# Fitting a minibinder to the helical face of an IS110-family transposase

The surface that the binder covers is mostly helical, with hydrophobic side chains bordered by polar and charged ones. It belongs to a transposase of the IS116/IS110/IS902 family from Alphaproteobacteria, and the sequence shown may be a single domain of that protein. The binder, 82 residues long, lays its first and second helices against it.

Target sequence: MGPARYTKCRTLPLRHILFQAALVAAHHNPILKAFAQRLRDAGKPHKVIITAVARKLITIVDALCKARKTWGLQVA

Starting binder: MSPDEEELALIDVLRVAEKILARRLEKSRGDRRAVRRILRDSEDVLNIVEIYGERAKFPKKVAKVKKRFEELIAELERVLAQ

Here is the predicted structure of the unmutated complex.
């Protein structure tokens, strides 16, 4: 069981679709709108706000992939 | 954002990802290479939905998103079988 075995749970090929989805969701999802608004109120430029929204969610997905690896070892 | 807010936001982002991929299929039905790419991307996202569903605080919401992806993948497979 090597590191390559968890490539099924890779975020790299997902970055594009998750980035797009986060941008769309940020227009209507009240939680993401509030997060984006706080950054806007702090004076962050639009590009920084977009990146921060997407990065937040990709970080959560990365953590899920890491937890899956550890959880899978415990279950097996 | 609180941990519950992060999970609700993630669920909504995964739902929106399904809508984006479904829209791409509608634009690309006649392009088999594009349909294969959409299928691969859909399977990759469904894998995340399944992994997240194992520990989700909101399992009914996750199950709805999972069903949407399963239906999309079935449609993509039907298009490729033509």
């Amino acid at each position: 069981m090597g590191p390559a075995r968890y490539t099924k749970c890779r975020t790299l090929p997902l970055r594009h679709i998750l980035f797009q989805a986060a941008l769309v969701a940020a227009h209507h999802n009240p939680i993401l709108k509030a997060f984006a608004q706080r950054l806007r109120d702090a004076g962050k430029p639009h590009k920084v706000i977009i990146t921060a929204v997407a990065r937040k969610l990709i970080t959560i997905v990365d953590a899920l992939c890491k937890a899956r690896k550890t959880w899978g070892l415990q279950v097996a | 954002m609180s941990p519950d807010e992060e999970e609700l936001a993630l669920i909504d982002v995964l739902r929106v990802a399904e809508k984006i991929l479904a829209r791409r299929l509608e634009k690309s039905r006649g392009d088999r290479r594009a349909v294969r790419r959409i299928l691969r991307d859909s399977e990759d996202v469904l894998n995340i939905v399944e992994i997240y569903g194992e520990r989700a605080k909101f399992p009914k919401k996750v199950a709805k998103v999972k069903k949407r992806f399963e239906e999309l993948i079935a449609e993509l497979e039907r298009v490729l079988a033509q």

Every structure and every change in binding described here comes from computation, not experiment. Each candidate makes its replacements in the incumbent, the best binder so far, and is compared with it.

## 1. What happens when Ala17 goes to Gln and Arg24 to His?

Predicted affinity falls sharply, and the starting binder remains the incumbent. Ala17 only grazes the target's Ile17 and Ala21, whereas the longer Gln presses against them. Meanwhile the binder's Ile20 and Leu21 lose touch with that isoleucine, and His24 does not keep the arginine's hydrogen bond to target Gln20. Crowding at position 17 is plausible, but the two replacements cannot be separated.

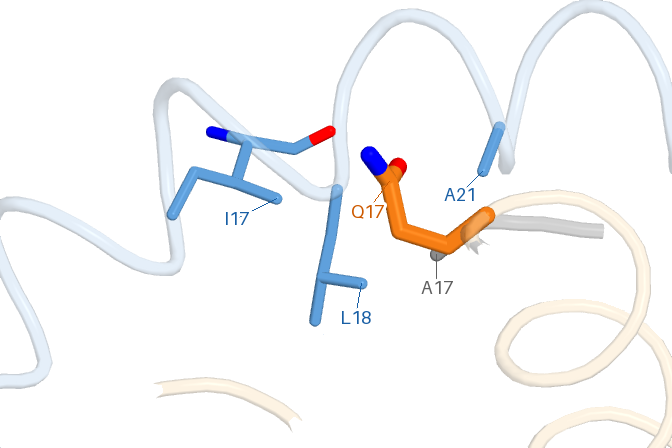
Ala17 to Gln beside target Ile17, Leu18 and Ala21, with the old side chain gray, the new one orange and the target's residues blue. Only one of the repeated predictions is pictured each time, with dashes for its possible hydrogen bonds; the description keeps to bonds found in a majority of the models.

## 2. How does Val45 to Phe fare?

This replacement is predicted to be beneficial, and Phe45 is carried forward. On the second helix, valine reaches only the target's Leu14, while the phenyl ring spans Leu14, Ile17 and Leu18. The larger side chain probably covers this hydrophobic patch more fully, outweighing contacts given up by the binder's Ile20 and Ile48.

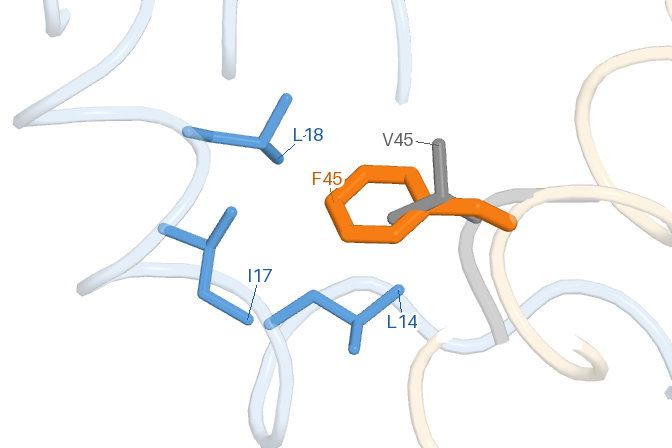
Val45 to Phe, with target Leu14, Ile17 and Leu18.

## 3. What follows from Leu10 to Gln with Asp41 to Asn?

Predicted affinity rises, and both replacements join the incumbent. Leu10, on the first helix, merely brushes the target. Gln10 hydrogen-bonds to the backbone of target Lys56 and rests on Ile60, and the binder resettles so that its Val13 and Leu14 also meet Ile60. Asn41 keeps the aspartate's contacts with target Leu14 and Ile17 but removes a charge beside these nonpolar residues. Either replacement could contribute.

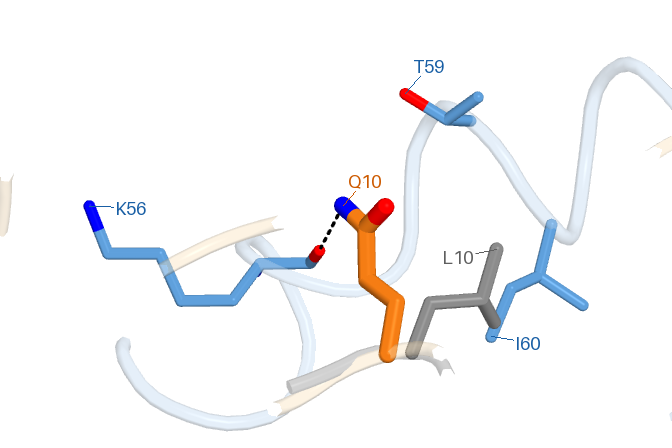
Leu10 to Gln near target Lys56, Thr59 and Ile60, with the old binder overlaid on the new pose.

## 4. What is the effect of Ile48 to Arg?

It is predicted to be strongly deleterious, so Ile48 stays. The isoleucine lies against the target's Leu64, while arginine meets Trp71 instead and the binder adopts another orientation. A long, charged side chain seems poorly suited to this hydrophobic spot.

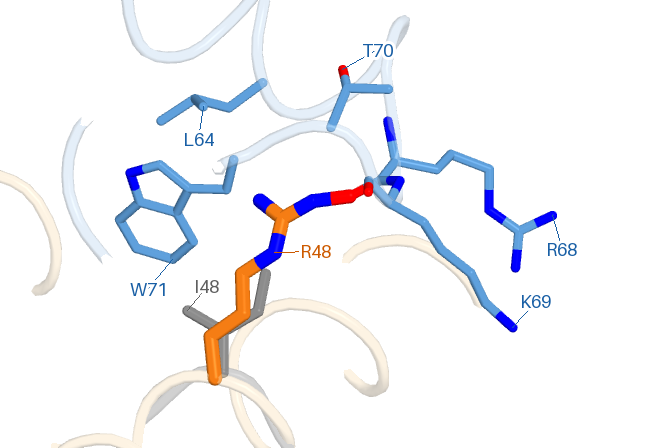
Ile48 to Arg near target Leu64, Arg68 and Trp71, with the old binder overlaid on the new pose.

## 5. How do Leu8 to Ile and Gln10 to His compare with the incumbent?

Predicted affinity falls steeply, and neither is kept. Position 8 touches the target's Ile31 with either side chain. His10 contacts target Leu57 and Ile60 but lacks glutamine's hydrogen bond to the Lys56 backbone, and the binder's Val13 and Leu14 leave Ile60. That makes position 10 the likelier cause, though it is not isolated here.

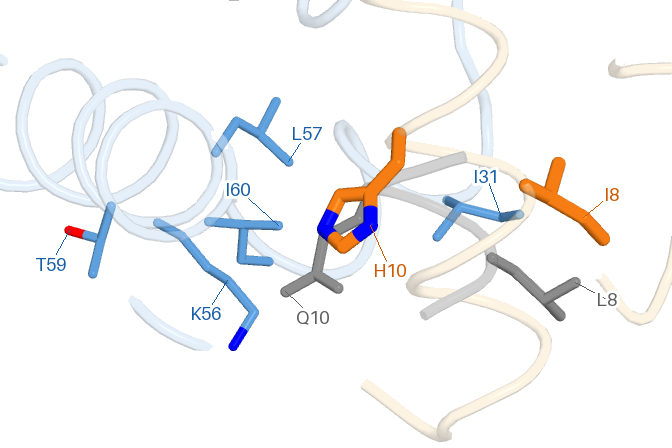
Gln10 to His and Leu8 to Ile, with target Ile31, Lys56, Leu57 and Ile60.

## 6. What does Tyr52 to Ala do?

The replacement is predicted to be deleterious and is dropped. The tyrosine ring covers the target's Thr59 and Ile60, whereas alanine scarcely reaches Leu64. The binder moves, losing the hydrogen bond from its Gln10 and the contacts of its Val13 with target Ala22 and Ile60. The ring may therefore help position the first helix as well as its own.

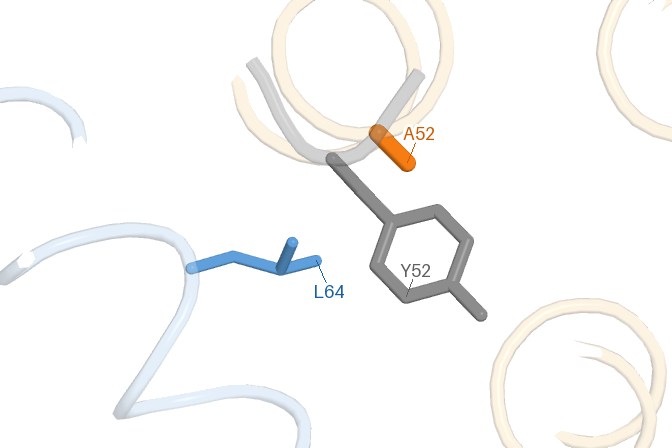
Tyr52 to Ala near target Leu64, with the old binder overlaid on the new pose.

## 7. What comes of Glu6 to Val with Arg24 to Phe?

A large fall in predicted affinity leaves the incumbent in place. Glu6 forms a salt bridge with the target's Lys56, and Arg24 touches target Ile17 and hydrogen-bonds to Gln20. Neither nonpolar substitute finds a lasting partner. The binder's Gln10 also loses its hydrogen bond, and its Val13 and Leu14 part from target Ile60, so the cost may come from disturbance beyond the replaced positions.

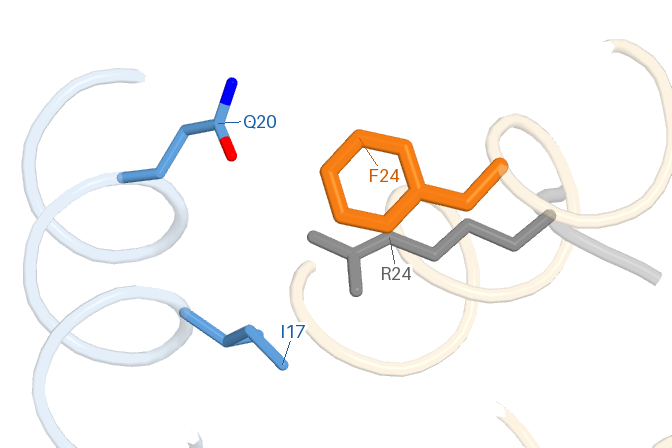
Arg24 to Phe, with target Ile17 and Gln20.

## 8. Where do Asp44 to Ala and Phe45 to Met lead?

Predicted affinity falls, and both are discarded. Ala44 still touches the target's Leu14 but loses the aspartate's contact with Trp71. Met45 meets target Leu14 and Leu18, where phenylalanine meets Leu14 and Ile17. The binder also slides, breaking the Gln10 hydrogen bond. A flexible methionine may brace the patch less well than a ring, but the trimmed aspartate could matter too.

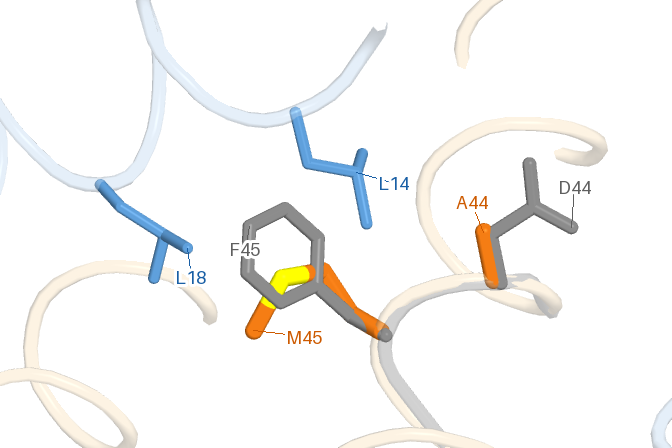
Phe45 to Met and Asp44 to Ala near target Leu14 and Leu18, with the old binder overlaid on the new pose.

## 9. What about Glu6 to Leu with Arg24 to Tyr?

The pair is predicted to be neutral, and the incumbent is retained. Leu6 gives up the salt bridge but still leans on the target's Lys56. Tyr24 loses the arginine's contact with target Ile17 while keeping a hydrogen bond to Gln20. Unlike candidate 7, this one preserves the contacts around target Ile60, and the salt bridge appears dispensable in this pairing.

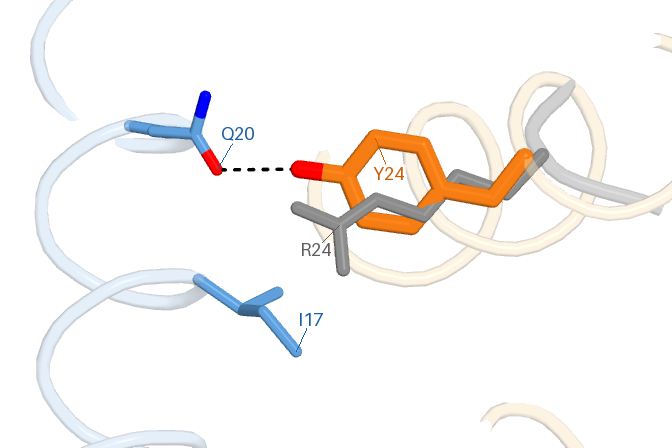
Arg24 to Tyr, with target Ile17 and Gln20.

## 10. What results from Val16 to His with Arg24 to Ser?

Together they are predicted to be beneficial, and both are carried forward. Val16 touches the target's Ala21 and Val24, and the histidine ring extends that coverage to Ala25. Small target side chains plausibly leave room for a flat ring. Ser24 has no persistent partner, so the arginine's hydrogen bond to target Gln20 is not required here. The contacts point toward His16, but neither replacement is tested alone.

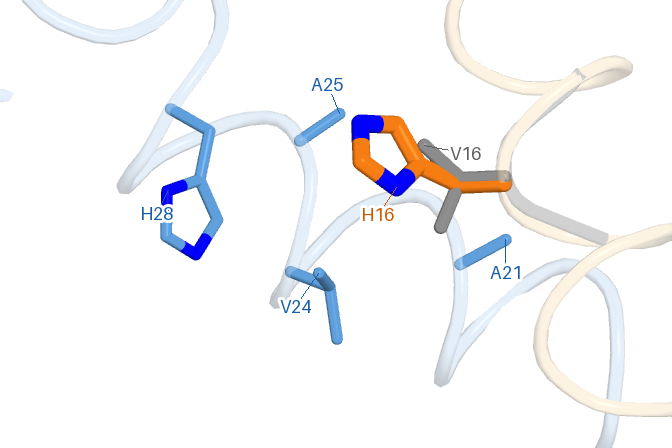
Val16 to His, with target Ala21, Val24, Ala25 and His28.

## 11. How does the binder respond to Val13 to Ala and Tyr52 to Trp?

Predicted affinity falls a long way, and neither is adopted. Val13 nestles among the target's Ala21, Ala22, Leu57 and Ile60, bridging two helices, while alanine retains only Leu57. Trp52 keeps target Ile60 but trades Thr59 for Leu64. A gap at position 13 is a reasonable explanation, though the bulkier ring may share the blame.

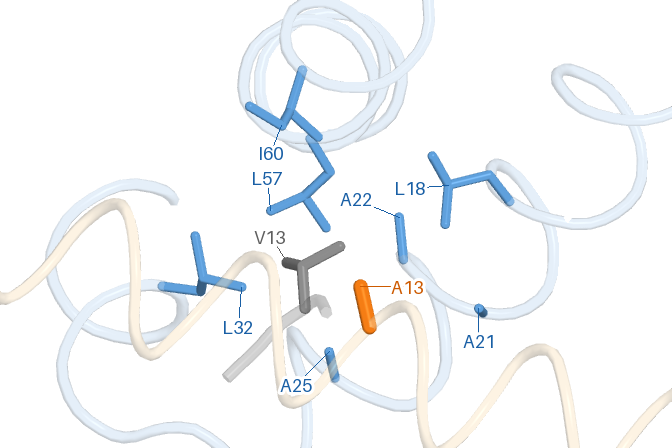
Val13 to Ala, with target Ala21, Ala22, Leu57 and Ile60.

## 12. What does Phe45 to Tyr bring?

Predicted affinity is essentially unchanged, so Phe45 remains. Both rings lie against the target's Leu14 and Ile17. Tyrosine gives up side-chain packing with target Leu18 but adds hydrogen bonding to the backbone at Leu14 and Leu18. The cost of taking its hydroxyl out of water may cancel that gain.

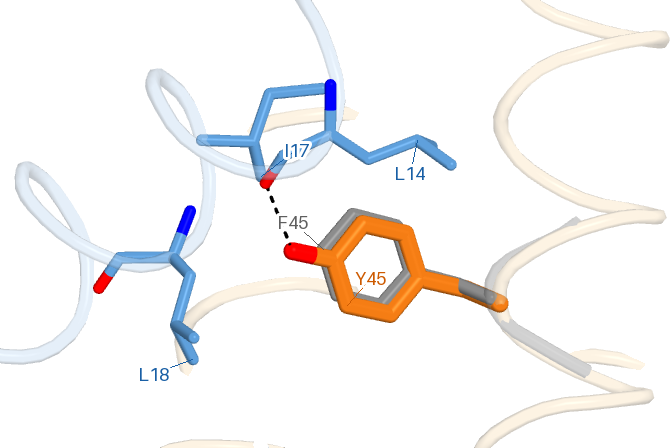
Phe45 to Tyr, with target Leu14, Ile17 and Leu18.

## 13. How does Gln10 to Ile turn out?

It is predicted to be highly deleterious, and Gln10 stays. Isoleucine touches the target's Leu57 and Ile60, but its side chain cannot hydrogen-bond to the Lys56 backbone. As with His10, the binder's Val13 and Leu14 lose Ile60. This lone replacement suggests that glutamine's reach and amide matter more here than added hydrophobicity.

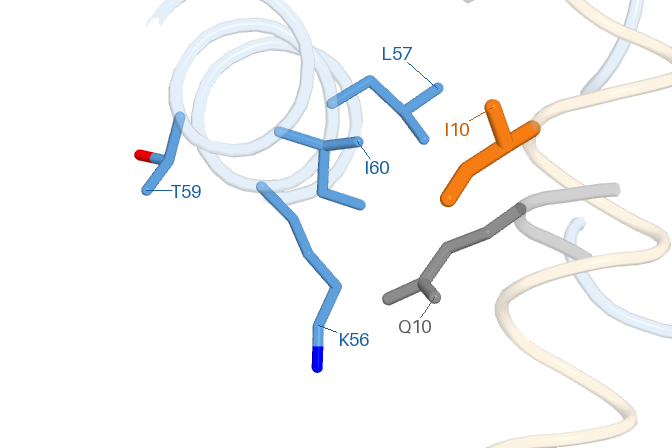
Gln10 to Ile, with target Lys56, Leu57, Thr59 and Ile60.

## 14. What happens with Ile20 to Thr and Ile51 to Tyr?

Predicted affinity falls heavily, leaving the incumbent unchanged. Ile20 sits against the target's Gln20 and Ala21, but the smaller, more polar threonine touches Ile17 instead. Tyr51 keeps target Ala63 and Lys66 while losing Ala67, and the binder's Ile48 comes away from Ala63. Both helices seem to fit less closely, and either replacement could be responsible.

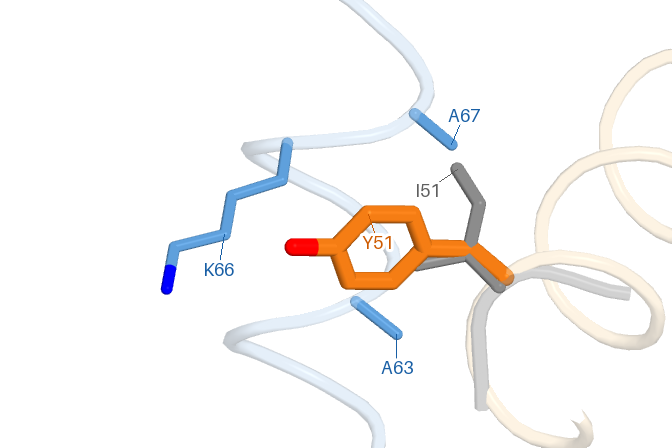
Ile51 to Tyr, with target Ala63, Lys66 and Ala67.

## 15. What is the outcome of Asp44 to Glu with Asn47 to Asp?

The combination is predicted to be deleterious and is set aside. Like the aspartate, Glu44 forms a salt bridge with the target's Arg10 and touches Leu14 and Trp71. At position 47, the hydrogen bond moves from target Thr70 to Trp71. These modest differences do not clearly explain the result.

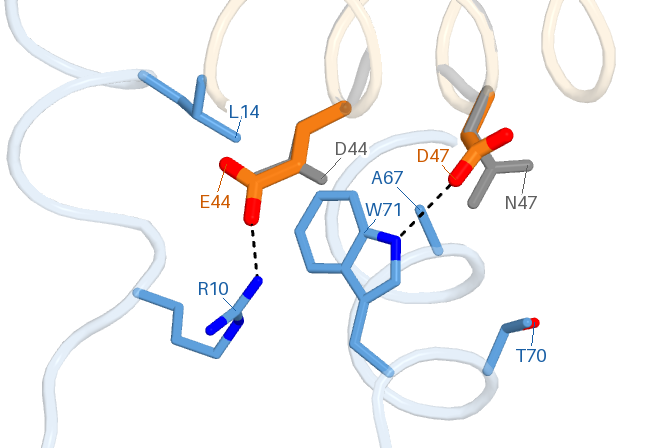
Asp44 to Glu and Asn47 to Asp, with target Arg10, Leu14, Thr70 and Trp71.

## 16. How do Ala17 to Met and Ile48 to Leu fare?

Predicted affinity falls sharply, and neither is kept. In the incumbent, Ala17 skims the target's Ile17 and Ala21, and Ile48 rests on Ala63 and Leu64. The candidate cannot be placed reliably on the target, so its contacts are unknown. Enlarging position 17, as in candidate 1, may crowd the interface, but Leu48 cannot be ruled out.

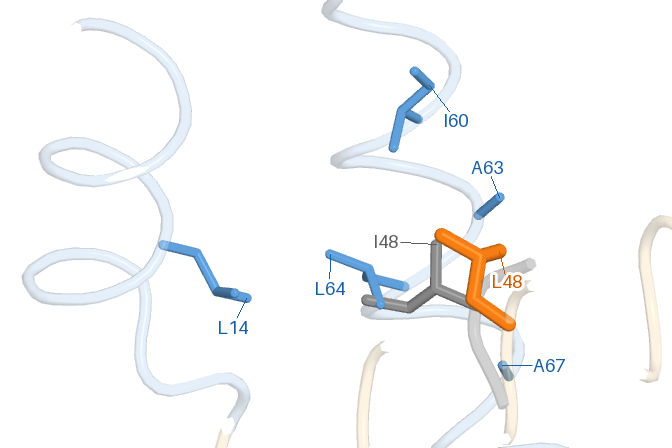
Ile48 to Leu, with target Leu14, Ile60, Ala63 and Leu64.

## 17. What do Leu14 to Ile and Ile48 to Ala do together?

They are predicted to be deleterious, and the incumbent stands. The binder's position 14 still touches target Ile60, and position 48 still touches Ala63 and Leu64, though alanine offers less surface to bury. The binder's Val13 loses Ile60, and its Asp44 switches salt-bridge partners from target Arg10 to Arg68. Looser packing is a possible cause.

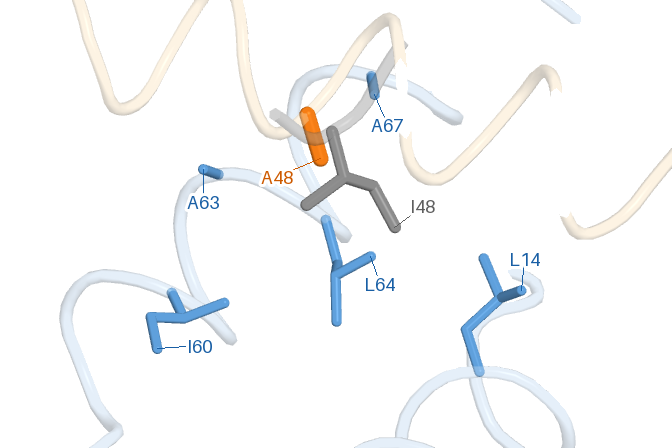
Ile48 to Ala, with target Ile60, Ala63, Leu64 and Ala67.

## 18. What follows from Gln10 to Leu with Asp31 to Asn?

Predicted affinity falls steeply, and both are rejected. The binder's position 31 lies in a loop and has no stable hold on the target with either residue. Leu10 touches target Val61, giving up glutamine's contact with Ile60 and its hydrogen bond to the Lys56 backbone. The binder repositions, and its Met1 and Val13 shed contacts. Position 10 is the probable cause, consistent with candidates 5 and 13.

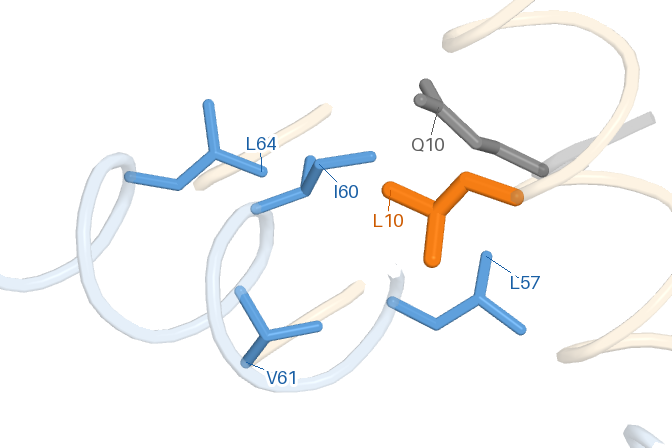
Gln10 to Leu near target Leu57, Ile60, Val61 and Leu64, with the old binder overlaid on the new pose.

## What does this target want from a binder?

The best design overall is candidate 10, which combines Leu10 to Gln, Val16 to His, Arg24 to Ser, Asp41 to Asn and Val45 to Phe. Its interface is modelled with confidence, and its predicted binding is far stronger than that of the starting binder.

Final binder: MSPDEEELAQIDVLRHAEKILARSLEKSRGDRRAVRRILRNSEDFLNIVEIYGERAKFPKKVAKVKKRFEELIAELERVLAQ

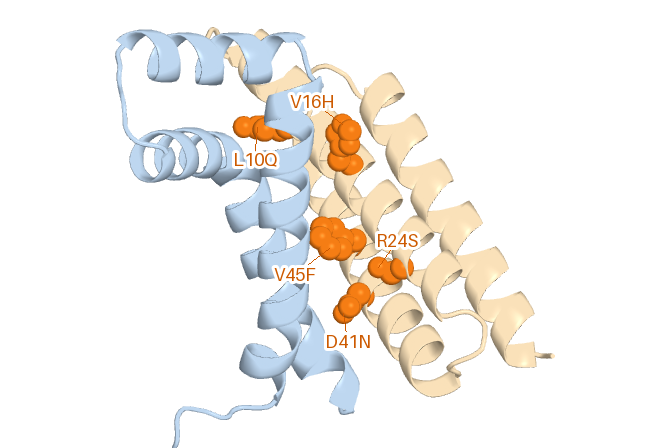
The whole final complex, with the target pale blue, the binder pale orange and the side chains that differ from the start as orange spheres.

The predictions favor hydrophobic coverage held in place by a well-positioned hydrogen bond. The clearest preferences rest on single replacements. Binder position 10 favors Gln, which reaches the target's Lys56 backbone. Position 45 favors Phe or Tyr over the patch formed by target Leu14, Ile17 and Leu18. Position 48 favors Ile beside target Leu64, and position 52 favors Tyr over Thr59 and Ile60.

Paired replacements give more tentative guidance. On the binder's first helix, the predictions favor Val13 between the target helices, a ring such as His16 over target Ala21, Val24 and Ala25, a small Ala17, and Ile20. On the second, they favor an uncharged Asn41, Asp44 near target Arg10, Asn47 near Thr70, and Ile51. The binder's Glu6 salt bridge and Arg24 hydrogen bond can each be given up in some combinations.

The predictions argue against Ile, Leu or His at binder position 10, Arg at 48 and Ala at 52, and less certainly against shrinking 13 or enlarging 17. Above all, they disfavor changes that pull the first helix away from the target's Ile60, a loss that recurs among the candidates with the weakest predicted binding.